Biochemist: The target is the tail completion protein of an uncultured Caudovirales phage.

Target sequence: MANLVTERNAIATALKAAGRVVFAYPAENITPPALVLVPGSPYLTPQVIGGANNRVNMRFDLTAIVNAADNQAALANLENLMLATFTALPSGCTVGAWSQPTVTQVGNSDMLISQVSIELATTTE

Starting minibinder sequence: MSKEEKIKREEERFELHEEKMERDFKIALKEARKKGWSKKRIKIMKKQFKDFMKDMRRDFEEQLEEMFGKLS

The two are predicted to dock like this:
């Protein structure tokens, strides 16, 4: 029986097994490269499909973060992290488009980031 | 900034994240009721959300230890 904890943990475990540092909240003390895997908005969408199904759509936002110090190297590093992340995701995930890479300040450091929405369906029973 | 101040800021960031998730969960409950979910199934969803939040807090605490080590 699938549940909310199991589905998040499957994603996080797969990314960690691929050697990624994965944060469960938007931390500021981040040593890049890193991923942030947080529930999206909305993260739970109850569904009524095909009778009395108790299916829930789960949505997560996954952010890939690298150091922005060298613009050319930073973009290549981010792209490599994005590809490795995509390859590591469990097959049951529907993966959206990665956002345009953006330089943003995290704590006292400039980071190059991109974010993708990940969706999957599970049951609450 | 001291180690203790950094930990406090991370705790505050996690707590804000928890509050957002709790607000979003109330919306999901309202949707489930509107879509005709039974009281039994809503109770199960509440239990799973509670367990989900516990699991996220455990991960947060482990990540704090990885960032800063144990406080003593």
């Amino acid at each position: 029986m699938a549940n909310l904890v199991t589905e998040r943990n499957a994603i996080a475990t797969a990314l960690k097994a691929a050697g990624r540092v994965v944060f469960a909240y938007p931390a500021e003390n981040i040593t890049p490269p890193a991923l942030v895997l947080v529930p999206g908005s909305p993260y739970l969408t109850p569904q009524v499909i095909g009778g009395a199904n108790n299916r829930v759509n789960m949505r997560f936002d996954l952010t890939a973060i690298v150091n922005a110090a060298d613009n050319q190297a930073a973009l290549a590093n981010l792209e490599n992290l994005m590809l490795a992340t995509f390859t590591a995701l469990p097959s049951g995930c529907t993966v959206g488009a990665w956002s345009q890479p953006t330089v943003t300040q995290v704590g006292n450091s400039d980071m190059l980031i991109s974010q993708v929405s990940i969706e999957l369906a599970t049951t609450t029973e | 900034m001291s180690k203790e101040e950094k930990i406090k800021r991370e705790e505050e960031r996690f707590e804000l994240h928890e509050e957002k998730m709790e607000r979003d969960f109330k919306i999901a409950l309202k949707e489930a009721r509107k879509k005709g979910w039974s009281k039994k199934r809503i109770k199960i969803m509440k239990k799973q959300f509670k367990d989900f939040m516990k699991d996220m807090r455990r991960d947060f605490e482990e990540q704090l230890e990885e960032m800063f080590g144990k406080l003593s």

Structural biologist: Every structure and binding outcome here is a prediction, with no measurement behind it.

Biochemist: The first step is R58K, in the binder's second helix. What happens?

Structural biologist: Predicted binding is about the same. Neither arginine nor lysine makes a lasting contact with the target here, and the positive charge is preserved. The starting design remains the parent sequence, the one on which the next substitution is made.

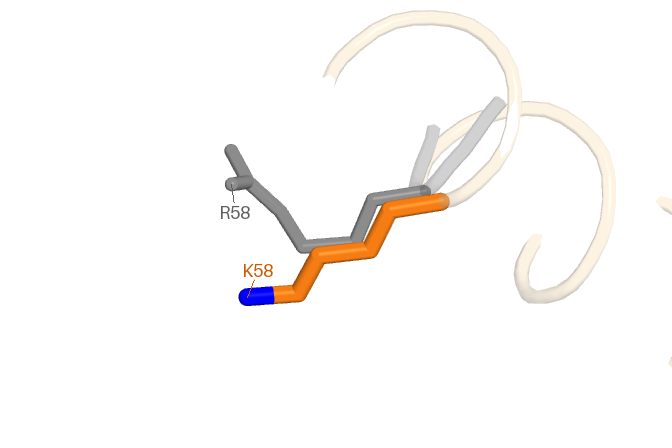
R58K, with the old side chain gray and the new one orange; target residues, blue in close-ups, are too distant to appear here. These views use one predicted model apiece and draw its polar contacts as dashes; the description keeps to bonds found in a majority of the models.

Biochemist: What about M21L, in the first helix?

Structural biologist: It underperforms in silico and is dropped. Both side chains rest against target P39 and Y43, but elsewhere binder E10 loses hydrogen bonds to target Y25 and N29. Flexible methionine may fit better than branched leucine, though the local contacts don't explain the difference.

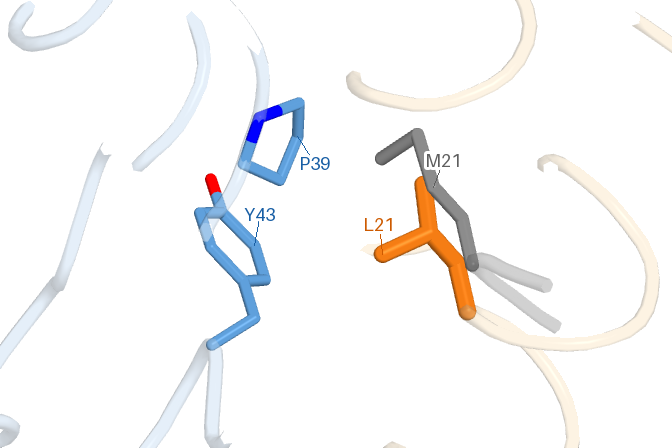
M21L beside target P39 and Y43.

Biochemist: And A32W in the first helix together with R41E in the second?

Structural biologist: That pair is predicted to bind far worse, so the parent sequence stays. Binder A32 touches target P46, and tryptophan also reaches L44 and V56, while binder K35 loses its hydrogen bond to the P46 backbone. Glutamate at 41 still bonds to target N54, but replaces a salt bridge to target E125 with neighboring negative charges. Crowding and repulsion could both contribute.

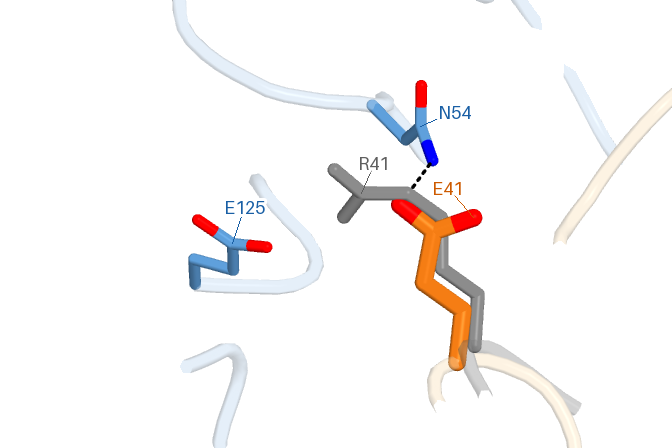
R41E with target N54 and E125.

Biochemist: How does D55R, in the second helix, fare?

Structural biologist: It gives a poorer predicted binder and is discarded. The aspartate lies against target V5, forms a salt bridge with R8 and hydrogen-bonds to N9. Arginine keeps the V5 contact but loses both polar interactions and puts positive charge beside R8. This target helix appears to favor an acidic partner.

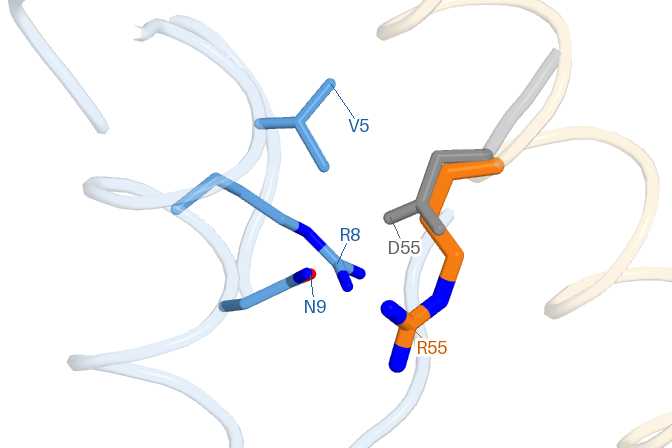
D55R near target V5, R8 and N9.

Biochemist: What does K20R do in the first helix?

Structural biologist: It outperforms the parent sequence in silico and is carried forward. Lysine only grazes target G40 and S41, whereas arginine hydrogen-bonds to the backbone of P39 and G40. Its broad guanidinium group offers several donors, which probably suits exposed backbone carbonyls. Binder D24 also gains a hydrogen bond to target S41, although binder R41 loses one to target N54.

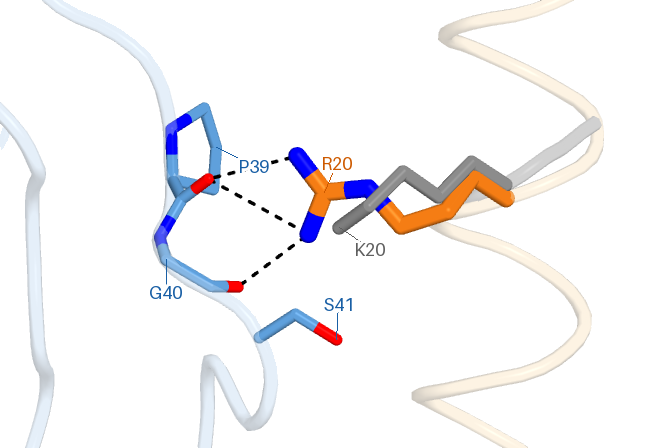
K20R alongside target P39, G40 and S41.

Biochemist: The next step combines F52M and F60I, both in the second helix.

Structural biologist: The combination is predicted to bind worse, and neither is kept. Binder F52 nestles among target L4, V5, R8, P39 and Y43, while methionine reaches only R8 and Y43. At 60, isoleucine trades the contact with target Y25 for F23 and A24. Losing either broad aromatic surface could be responsible.

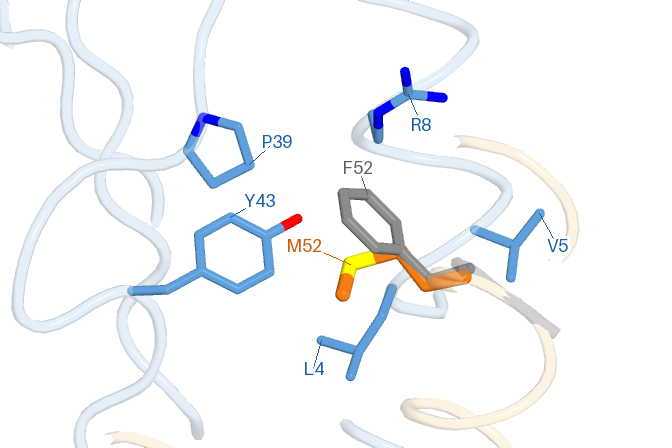
F52M among target L4, V5, R8, P39 and Y43.

Biochemist: And F60L alone?

Structural biologist: It underperforms in silico, so phenylalanine stays. Leucine still touches target Y25, but binder Q63 loses a hydrogen bond to the backbone of target A24. With isoleucine having left Y25 altogether, I infer that an aromatic ring is the better partner for that tyrosine.

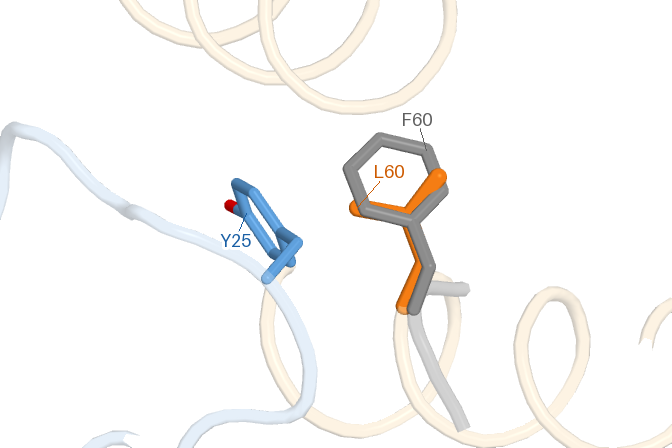
F60L next to target Y25.

Biochemist: Back in the first helix, what comes of A32Y?

Structural biologist: The result is a poorer predicted binder, and alanine is retained. Tyrosine adds target V56 to the existing P46 contact, but binder K35 loses its backbone hydrogen bond to P46, and binder W37 stops touching that proline. Tryptophan at 32 accompanies the same K35 loss, suggesting that large rings here displace useful neighbors.

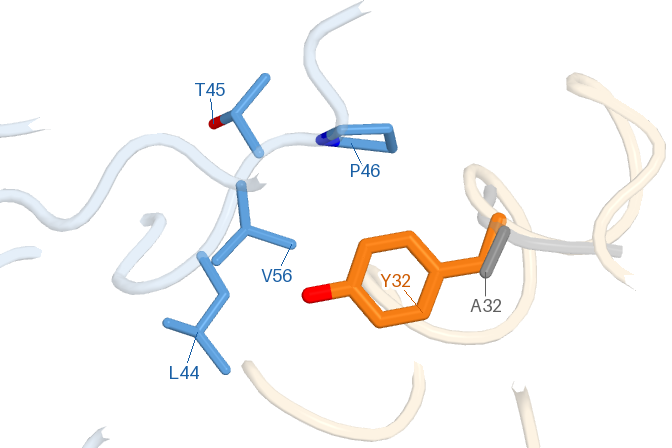
A32Y with target L44, T45, P46 and V56.

Biochemist: What about Q48I, in the second helix?

Structural biologist: It is predicted to bind worse and is set aside. Glutamine lies against target N3, L4 and T124 and hydrogen-bonds to the backbones of L4 and T124, linking the two ends of the target chain. Isoleucine still touches N3 and L4, but its side chain cannot form those bonds, which is the likely cost. Binder R13 also loses its salt bridge to target E28.

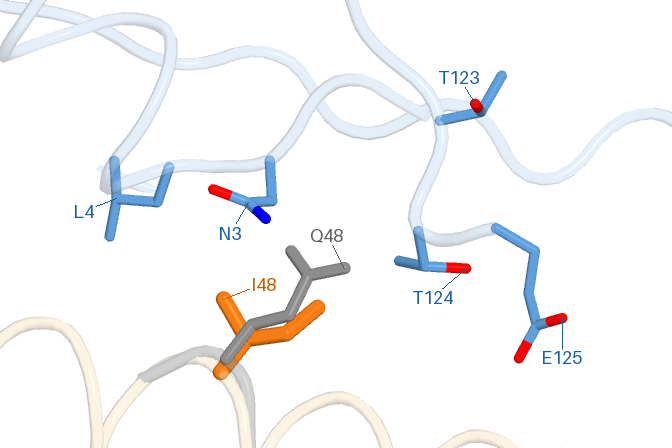
Q48I amid target N3, L4, T123, T124 and E125.

Biochemist: Suppose R13N in the first helix comes with R41H in the second.

Structural biologist: They come out about level in silico, leaving the parent sequence unchanged. Asparagine at 13 gives up arginine's salt bridge to target E28 and its bond to the P26 backbone, touching Y25 instead. Histidine at 41, like arginine, engages target N53 and N54, and it adds a hydrogen bond to E125, which also gains a salt bridge from binder K40. Gains and losses may cancel, or both substitutions may matter little.

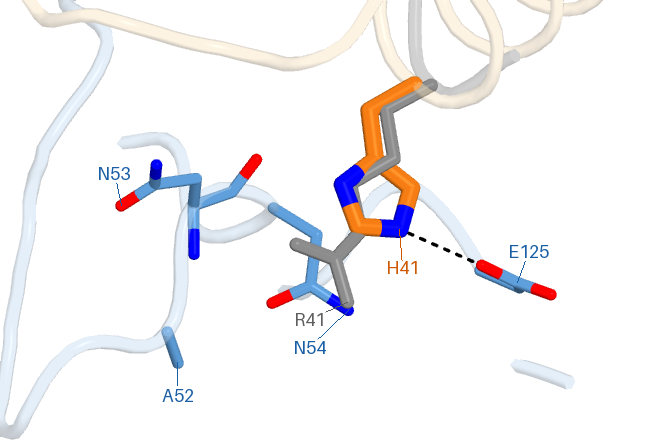
R41H near target A52, N53, N54 and E125.

Biochemist: And R41W by itself?

Structural biologist: That variant underperforms in silico and goes no further. Tryptophan keeps the contact with target N54 but loses arginine's hydrogen bond to N53. Taken with histidine and glutamate, this hints that the site prefers a polar side chain without negative charge, though both of those come with a second substitution.

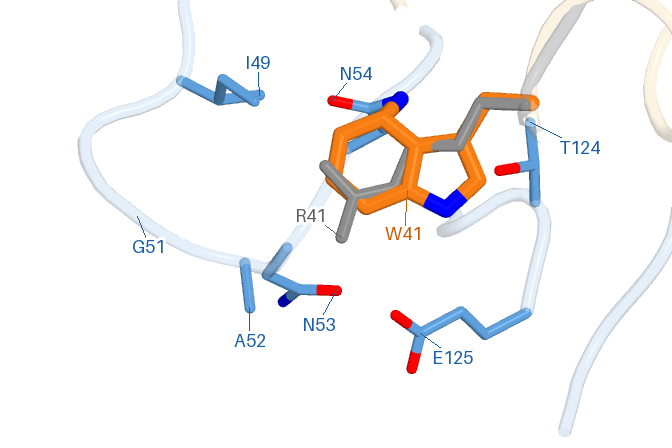
R41W with nearby target residues, including N53, N54 and E125.

Biochemist: How does F49H, in the second helix, turn out?

Structural biologist: It is predicted to bind better and joins K20R in the parent sequence. Phenylalanine scarcely reaches target L4, while histidine sits against target Y43 and hydrogen-bonds to it. A ring with polar nitrogens plausibly suits tyrosine, which offers both an aromatic surface and a hydroxyl. Binder D24, M45 and F52 also gain contacts with target S41, L44 and M58, respectively.

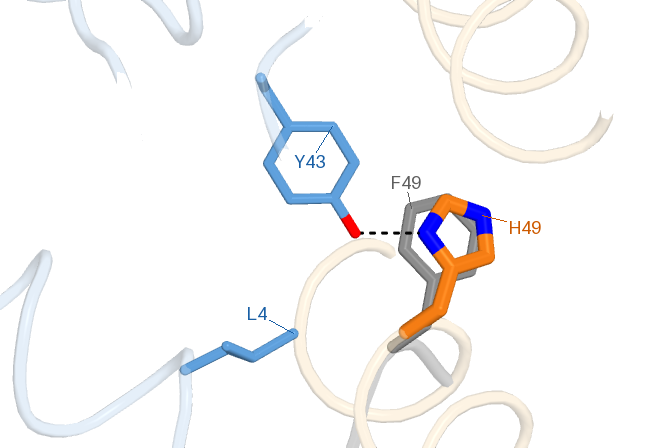
F49H with target L4 and Y43.

Biochemist: What happens with E31Q in the first helix plus Q48L in the second?

Structural biologist: Together they make a poorer predicted binder, and both are dropped. Binder residue 31 touches target P46 either way. Leucine at 48 stays against target L4 and T124 but loses the backbone hydrogen bonds, and binder F52 leaves target M58. The resemblance to Q48I points toward position 48, although E31Q may contribute.

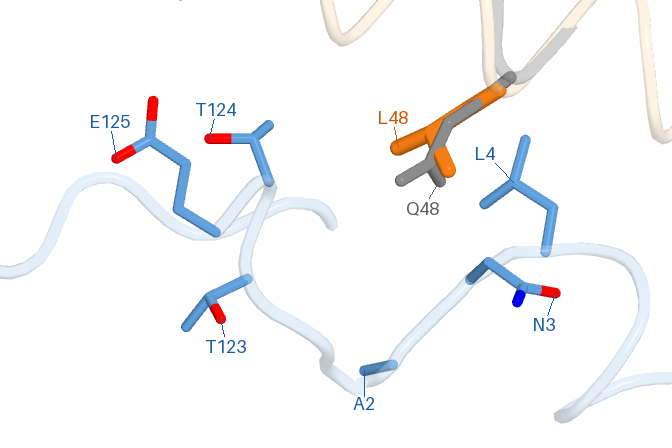
Q48L and its target neighbors, including N3, L4 and T124.

Biochemist: What does R9E, early in the first helix, do?

Structural biologist: It makes little difference to predicted binding and isn't adopted. Arginine's salt bridge to target E28 disappears, and glutamate finds no stable partner. Binder E10 loses hydrogen bonds too, while new contacts appear elsewhere, such as binder D59 against target F23. That salt bridge seems dispensable, perhaps because water competes for it.

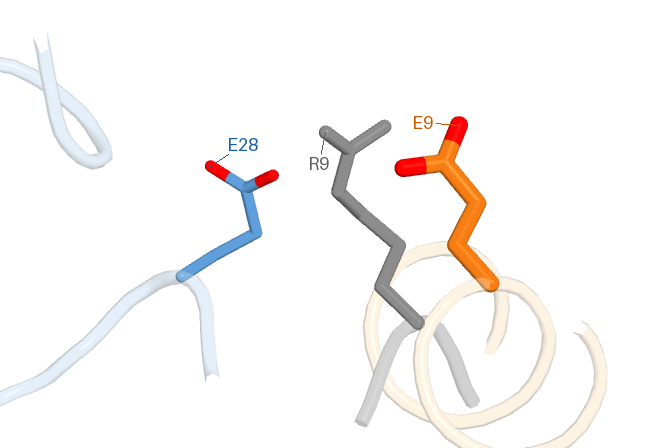
R9E with target E28.

Biochemist: And Q63F, late in the second helix?

Structural biologist: It roughly ties in silico, so the parent sequence stands. Glutamine touches target F23 and hydrogen-bonds to the backbones of V22 and A24; phenylalanine instead lies against V22, A24 and A27. The added nonpolar contact may offset those lost bonds, along with interactions that binder E10 and F14 lose with target Y25.

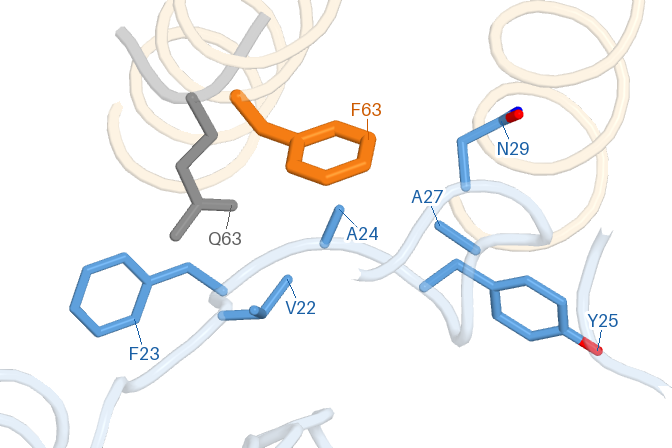
Q63F beside the target loop containing V22, F23, A24 and A27.

Biochemist: What about H17L in the first helix with M45L in the second?

Structural biologist: This step yields a better predicted binder, and both substitutions are kept. Leucine at 17 retains histidine's contacts with target Y25 and V38 but loses P26. Methionine at 45 rests on target L44 and T124, whereas leucine only brushes those and V56. Binder R13 gains contact with target Y25, and binder A28 loses target L44. Leucine may suit the nonpolar surface around V38, but the contacts don't clearly explain the gain, and neither substitution can be credited alone.

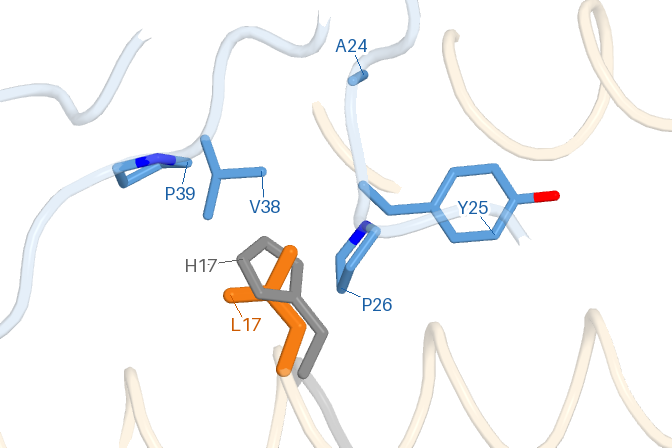
H17L among target A24, Y25, P26, V38 and P39.

Biochemist: Which design is best overall?

Structural biologist: The one carrying H17L, K20R, M45L and F49H. It is predicted to bind far better than the starting design, and its interface is modelled with confidence.

Final sequence: MSKEEKIKREEERFELLEERMERDFKIALKEARKKGWSKKRIKILKKQHKDFMKDMRRDFEEQLEEMFGKLS

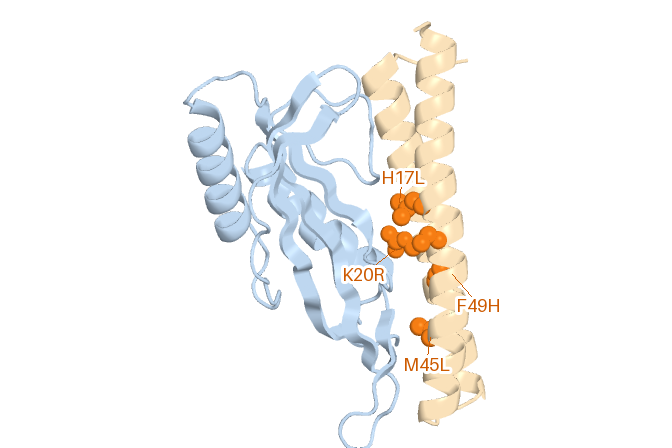
The whole final complex, with the target pale blue, the binder pale orange and side chains that differ from the start as orange spheres.

Biochemist: So what does this target want from a binder?

Structural biologist: The predictions favor nonpolar packing combined with well-placed hydrogen bonds. For packing, they favor binder phenylalanines at 52, between the target's L4 to R8 stretch and P39, and at 60, against target Y25, though the evidence for 52 comes from a paired substitution. They also prefer methionine at 21, a small residue at 32 beside target P46, and leucines at 17 and 45 taken together.

For polar contacts, they favor arginine at binder position 20 for the target's P39 and G40 backbone, glutamine at 48 for its L4 and T124 backbone, histidine at 49 for its Y43, and aspartate at 55 for its R8 and N9. Binder positions 9 and 63 look more tolerant.

They argue against large rings at binder position 32, aliphatic replacements at 48 or 60, tryptophan at 41, and like charges facing target R8 or, probably, E125. Touching more target residues is no guarantee of better predicted binding, especially when an existing hydrogen bond is lost in the exchange.